# Mutating a nanobody against an HD domain protein

The starting design is a nanobody that lies across helices and nearby loops of its target, an HD domain-containing protein from Methylocystaceae. All structures and binding effects here come from computation rather than experiment.

Target sequence: MSTIDRAIEIATEAHAGQTDKAGEPYILHPLRVAACLPEGEARIVGVLHDVVEDTPWTIEQLRAEGFSEAVLAGVDAVTRRDGESYGDFIVRAGRDPIGREVKIADLADNMDLSRLTEVTEKDRRRRVKYQGALALLS

Starting nanobody: QVQLQESGGGLVQAGGSLRLSCVASGRGFSSYLMVWFRQAPGKERKFVAAIYRRVIDNAESVKGRFTISRDNAKNTVHLQMNSLKPEDTAVYYCHSFDTIDFQQYWGKGTQVTVSS

The two are predicted to dock like this:
Amino acid sequence: MSTIDRAIEIATEAHAGQTDKAGEPYILHPLRVAACLPEGEARIVGVLHDVVEDTPWTIEQLRAEGFSEAVLAGVDAVTRRDGESYGDFIVRAGRDPIGREVKIADLADNMDLSRLTEVTEKDRRRRVKYQGALALLS
Amino acid sequence: QVQLQESGGGLVQAGGSLRLSCVASGRGFSSYLMVWFRQAPGKERKFVAAIYRRVIDNAESVKGRFTISRDNAKNTVHLQMNSLKPEDTAVYYCHSFDTIDFQQYWGKGTQVTVSS
Repeated sequence: MSTIDRAIEIATEAHAGQTDKAGEPYILHPLRVAACLPEGEARIVGVLHDVVEDTPWTIEQLRAEGFSEAVLAGVDAVTRRDGESYGDFIVRAGRDPIGREVKIADLADNMDLSRLTEVTEKDRRRRVKYQGALALLS
Repeated sequence: QVQLQESGGGLVQAGGSLRLSCVASGRGFSSYLMVWFRQAPGKERKFVAAIYRRVIDNAESVKGRFTISRDNAKNTVHLQMNSLKPEDTAVYYCHSFDTIDFQQYWGKGTQVTVSS
């Protein structure tokens, strides 16, 4: 059974070379999300939540690493599918108990504009979208 | 709670080398994600290098010149800086995520000044 340490190792390697809008290493985003979640499977999903969406990793590769079915379901729940509208994605993520908590924490981190040197109109529009998503998950 | 203390900064001529150290207090250091950042005067803080266990991520601007490493027995992360340029002049900050408590910690920084 894989641990939080293995999850962080995977996410650090998978996100290597990726940066956020503030120019920080991307790995810091999933770590901040994980920090807002209870210890255990939710925290593991928080660490891994963008690994399938933003890197070549797959759910089956994560299964082969020995992550629990609850972790795999949570990661799948927060991975947007091809052709899926944003609203449908948010509703689907909310049906998984771990996915719901992770997506709420993810939206909260994404709405924190204080780390940006300059806040653009695109950033403000994206924040409004996230506020709407958070309301649907509440 | 974790305290981070950087050392090894100073004045060096272009082409020279410096080795920065960051000592972490507390238990579980081997499970910390350790990051070096730097901030030049009037500029944004920028990522330099990160290490988690054996996995390393280097900023493109320092690849081949800077090497991050860790010594778990001494609770220390190092940044070996070779072929230094005036553009590397900055305050270098040590940053950690404690993966046991998922708390973040920052050092106070150490000044590196590279003269031409």

Numbering runs sequentially along each chain, without an antibody scheme. The nanobody's CDR2 loop follows the target from D5 to G17, CDR1 touches target L31, and CDR3 meets a largely nonpolar patch including I8, L31 and A35. The framework rests against target E24 and P25. Each mutant is built on, and compared with, the best design so far, called the template.

## 1. Y52F and V55H

Binder Y52 hydrogen-bonds to target D5 and touches I8, E9 and T12, while binder V55 meets target T12 and E13. What do Y52F and V55H do?

They make a far poorer predicted binder, with no reliable placement on the target. The lost hydroxyl or the bulkier, polar histidine could be responsible.

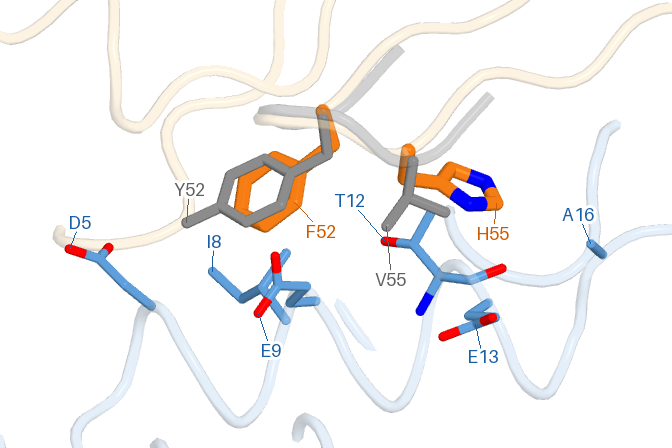
Y52F and V55H overlaid on the template's pose near target D5, E9, T12 and E13, with old side chains gray, new ones orange and target residues blue. Here and below, any dashes link polar atoms that lie close in one sampled model; the text counts only contacts that most of the models share.

## 2. V55I

What if binder V55, against target T12 and E13, grows by one carbon through V55I?

This mutant is a better predicted binder and becomes the template. I55 also reaches target E9, and binder R53 gains a salt bridge to E9, though binder Y52 loses its hydrogen bond. Fuller coverage of the helix probably outweighs that loss.

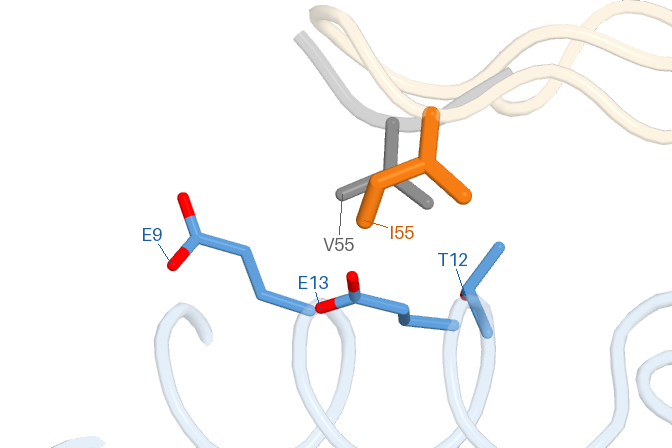
V55I beside target E9, T12 and E13.

## 3. S30E and Y32L

Binder S30 and Y32, in CDR1, make no lasting contact with the target. How do S30E and Y32L fare?

The pair gives a better predicted binder and is carried forward. Neither new residue engages the target steadily, so contacts do not explain the gain.

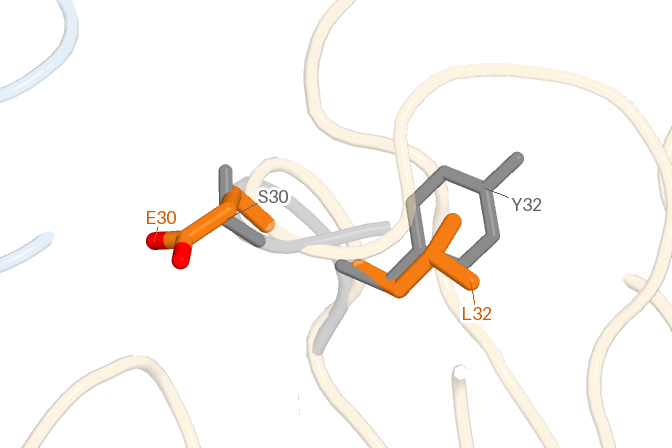
S30E and Y32L, with no target residue close enough to draw.

## 4. S31A and D101L

Binder S31 in CDR1 and D101 in CDR3 also lack steady partners on the target. What comes of S31A and D101L?

A better predicted binder results, and both mutations join the template. These positions still form no persistent contact, leaving the cause unclear.

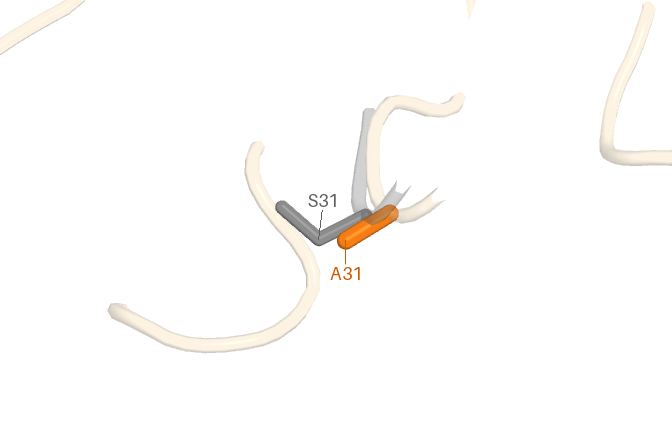
S31A, with no target residue within drawing range.

## 5. F97W and Q104W

Binder F97 now rests on target L31, and binder Q104 grazes target R32. What is the effect of F97W with Q104W?

The mutant is a poorer predicted binder and is set aside. W97 spans target L31, R32 and A35, W104 brushes A35, and binder F102 gains contact with L31. The added contacts do not account for the decline.

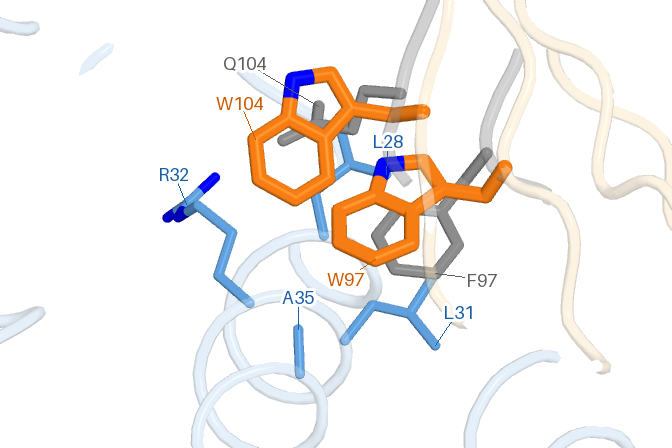
F97W and Q104W with target L28, L31, R32 and A35.

## 6. I55R and T99L

Binder I55 covers target E9, T12 and E13, and binder T99 touches target I8. How does the design respond to I55R and T99L?

It becomes a much poorer predicted binder, and its position is uncertain. Although arginine complements the glutamates in charge, either new side chain may fit badly where a compact, branched one sat.

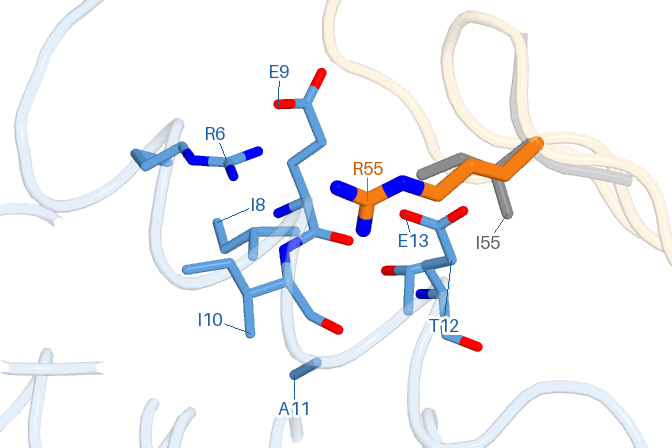
I55R overlaid on the template's pose near target E9, T12 and E13.

## 7. R53K and F97Q

Binder R53 forms salt bridges with target D5 and E9, while binder F97 lies on target L31. What follows from R53K and F97Q?

The result is a far poorer predicted binder. K53 keeps the bridges, Q97 still meets L31, and binder Y52 regains its hydrogen bond. Trading an aromatic ring for a polar amide beside leucine may be costly, but lysine cannot be ruled out.

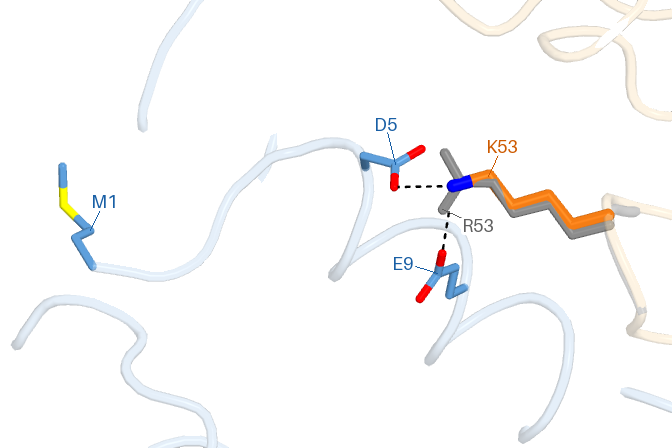
R53K with target M1, D5 and E9.

## 8. V35Q

Binder V35 only skims target P25. What does V35Q bring?

It yields a much poorer predicted binder. Q35 lightly touches target P25 and L28, while binder L33 loses the contact it has in the template with target I27. A longer, polar side chain may disturb this nonpolar packing.

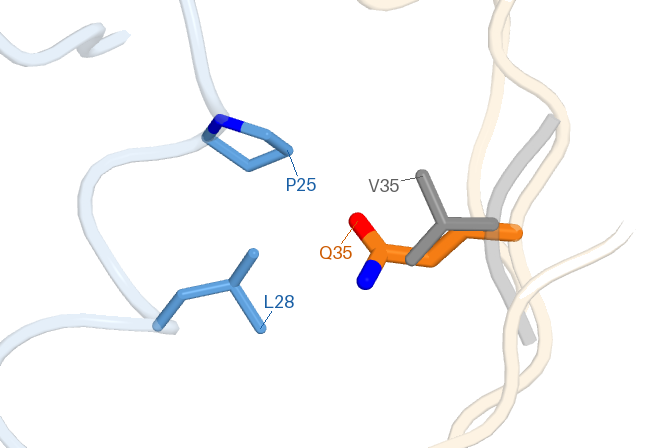
V35Q beside target P25 and L28.

## 9. F97W

With binder F97 against target L31, what does F97W do alone?

This mutant is about as good a predicted binder as the template, which stays. W97 adds target R32 and A35, but binder R53 loses its bridge to target E9. Tryptophan seems tolerated, suggesting that mutant 5 suffers from Q104W or the combination.

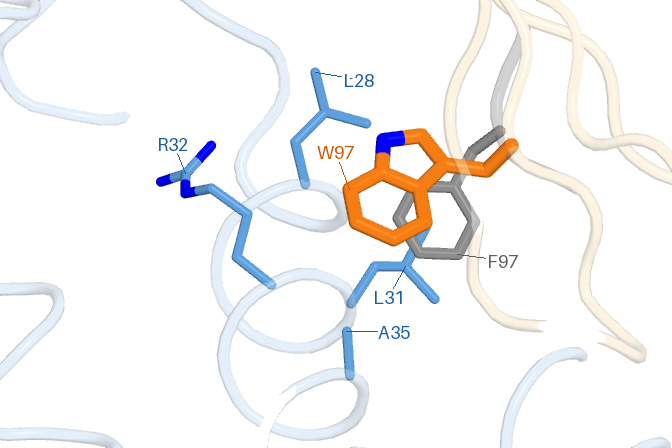
F97W with target L28, L31, R32 and A35.

## 10. Y52L

The ring of binder Y52 lies over target I8, E9 and T12. How does Y52L compare?

It is neither a clearly better nor a clearly poorer predicted binder, and is not kept. L52 touches only T12, binder R53 loses its salt bridges, and binder L33 leaves target I27. The contacts do not explain why this costs so little.

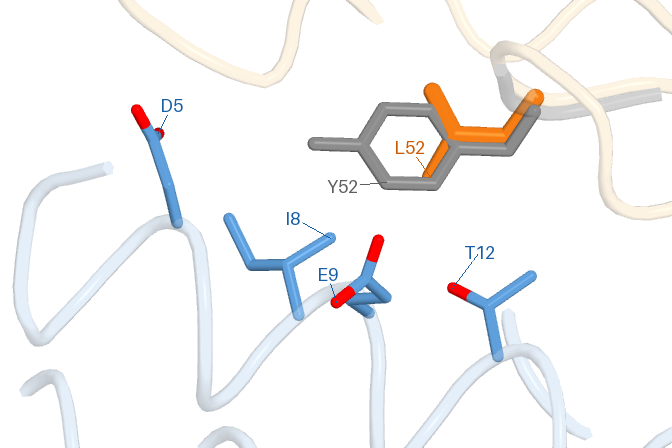
Y52L with target D5, I8, E9 and T12.

## 11. R53L and F97A

Binder R53 pairs with target D5 and E9, and binder F97 contacts target L31. Where do R53L and F97A lead?

They lead to a far poorer predicted binder that cannot be placed with confidence. Removing the positive charge, the ring's nonpolar surface, or both is the likely cause.

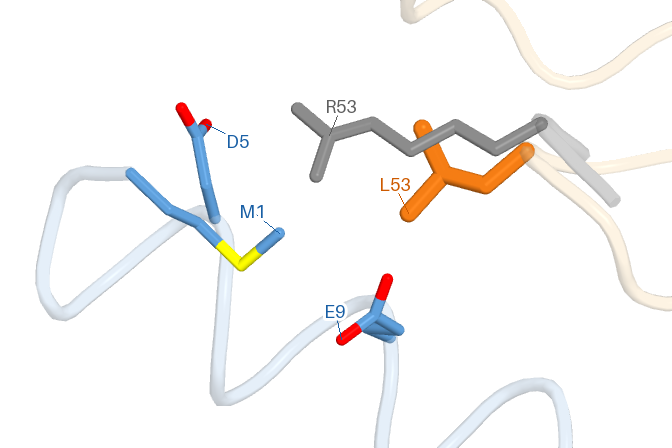
R53L overlaid on the template's pose near target M1, D5 and E9.

## 12. D57A and F102M

Binder D57 touches target A16 and hydrogen-bonds to the G17 backbone. Binder F102 sits among target I4, I8, A34, A35, R43 and V47. What happens with D57A and F102M?

A much poorer predicted binder emerges, with no dependable pose. Alanine's side chain cannot hydrogen-bond and methionine lacks the ring's shape, so either could contribute.

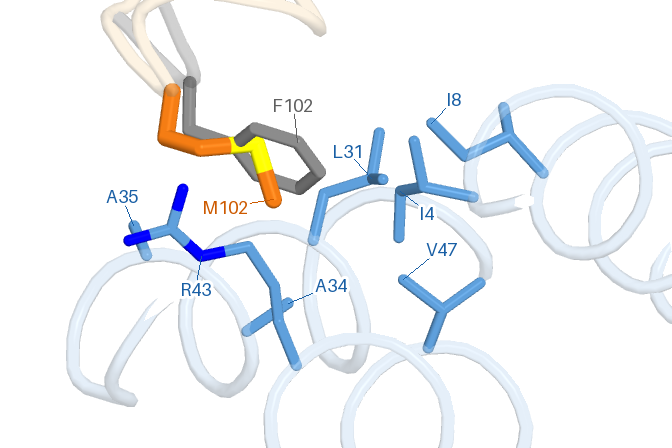
F102M among target I4, I8, A34, A35, R43 and V47.

## 13. D57G

What if D57G alone replaces the binder aspartate that meets target A16 and the G17 backbone?

The design is a far poorer predicted binder, with its placement unresolved. The carboxylate's hydrogen bond probably anchors CDR2, though glycine may also loosen the loop.

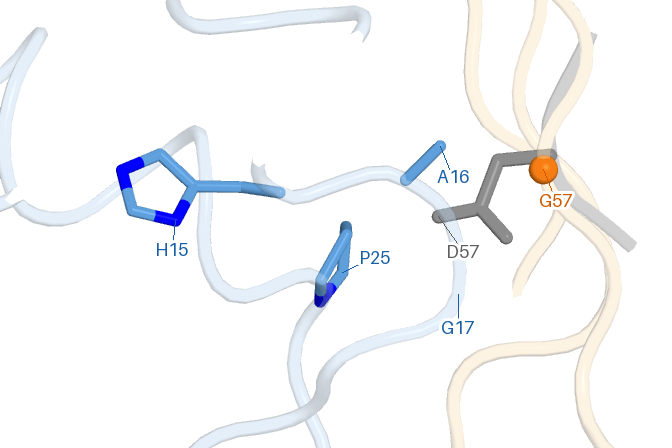
D57G near target H15, A16, G17 and P25.

## 14. R53N and T99H

Binder R53 bridges to target D5 and E9, and binder T99 leans on target I8. How do R53N and T99H turn out?

Together they give a much poorer predicted binder without a trustworthy pose. Neutral asparagine cannot form salt bridges, and histidine may crowd I8, but their effects cannot be separated.

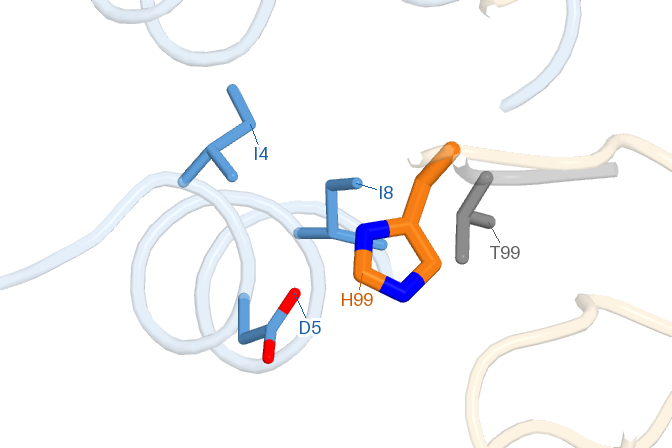
T99H beside target I4, D5 and I8.

## 15. L33P and I55L

Binder L33 touches target I27, and binder I55 lies along target E9, T12 and E13. What about L33P with I55L?

This is a far poorer predicted binder, and no clear docking emerges. Proline may distort the nanobody's backbone, or leucine's different branching may suit the helix less.

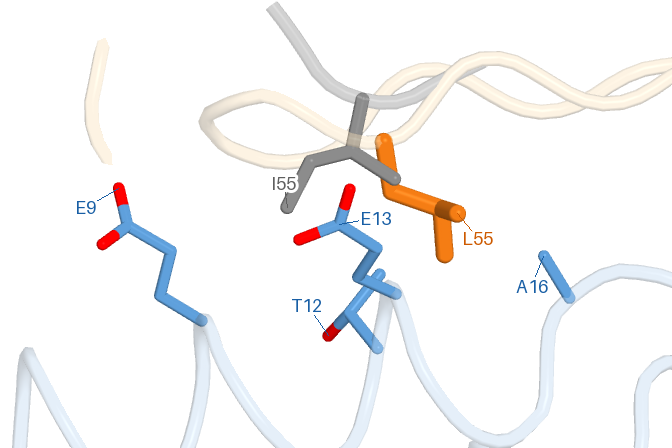
I55L overlaid on the template's pose near target E9, T12, E13 and A16.

## 16. F102L

Binder F102 occupies the pocket lined by target I4, I8, A34, A35, R43 and V47. What does F102L change?

It makes the nanobody a much poorer predicted binder. L102 retains only A35 and R43, suggesting that leucine, though hydrophobic, is too short to fill the pocket.

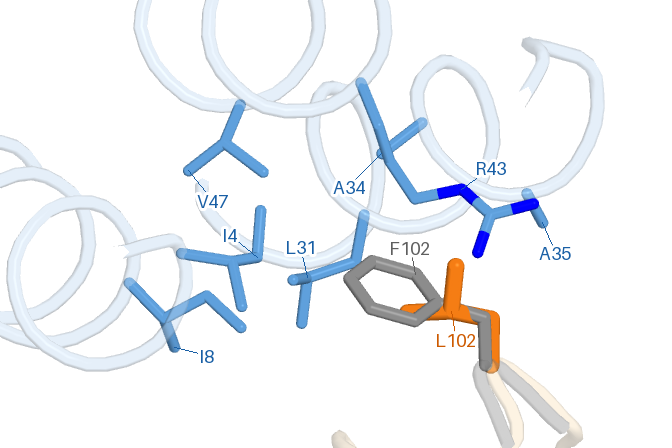
F102L among target I4, I8, A34, A35, R43 and V47.

## 17. Y52D and F102M

Binder Y52 covers target I8, E9 and T12, while binder F102 fills that same pocket. What results from Y52D and F102M?

The mutant is a far poorer predicted binder whose orientation is uncertain. Aspartate may be repelled by target D5 and E9, and methionine may fill the pocket less well.

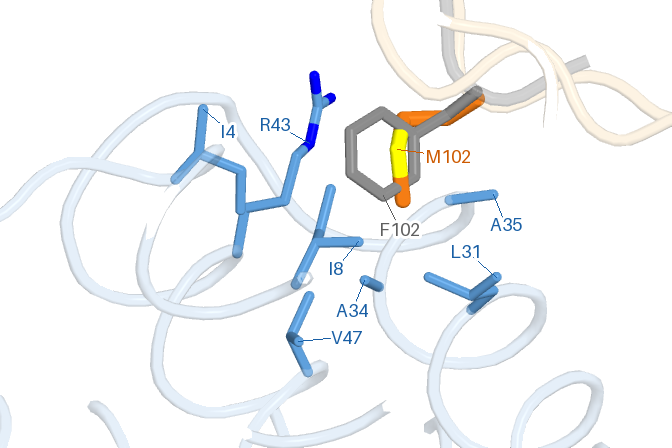
F102M with target I4, I8, A34, A35, R43 and V47.

## What this target wants from a binder

The best design is mutant 4, carrying S30E, S31A, Y32L, V55I and D101L. It is a far better predicted binder than the starting nanobody, with a confidently modelled interface.

Final sequence: QVQLQESGGGLVQAGGSLRLSCVASGRGFEALLMVWFRQAPGKERKFVAAIYRRIIDNAESVKGRFTISRDNAKNTVHLQMNSLKPEDTAVYYCHSFDTILFQQYWGKGTQVTVSS

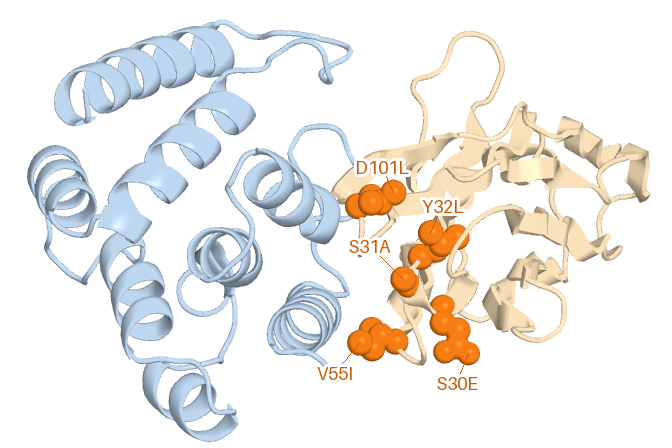
The final complex, with the target pale blue, the binder pale orange and side chains that differ from the start as orange spheres.

The predictions favor phenylalanine at binder position 102 for the pocket between helices, aspartate at 57 for the target's G17 backbone, isoleucine at 55 along the helix, and a small nonpolar valine at 35. Single mutations support each choice. Position 97 accepts phenylalanine or tryptophan, and 52 accepts tyrosine or leucine.

Paired mutations give less certain support for keeping binder L33, T99 and R53, the last facing acidic target D5 and E9. Framework F37, R45 and F47 meet the target's E24–P25 loop, and binder E44 bonds to target T117, but these positions are untested. The retained changes at binder 30–32 and 101 help as pairs, without steady target contact.

The predictions argue against shrinking binder F102, removing the D57 side chain or putting glutamine at 35, and more tentatively against a small or polar residue at 97 or negative charge at 52. Extra contacts alone do not ensure a better predicted binder.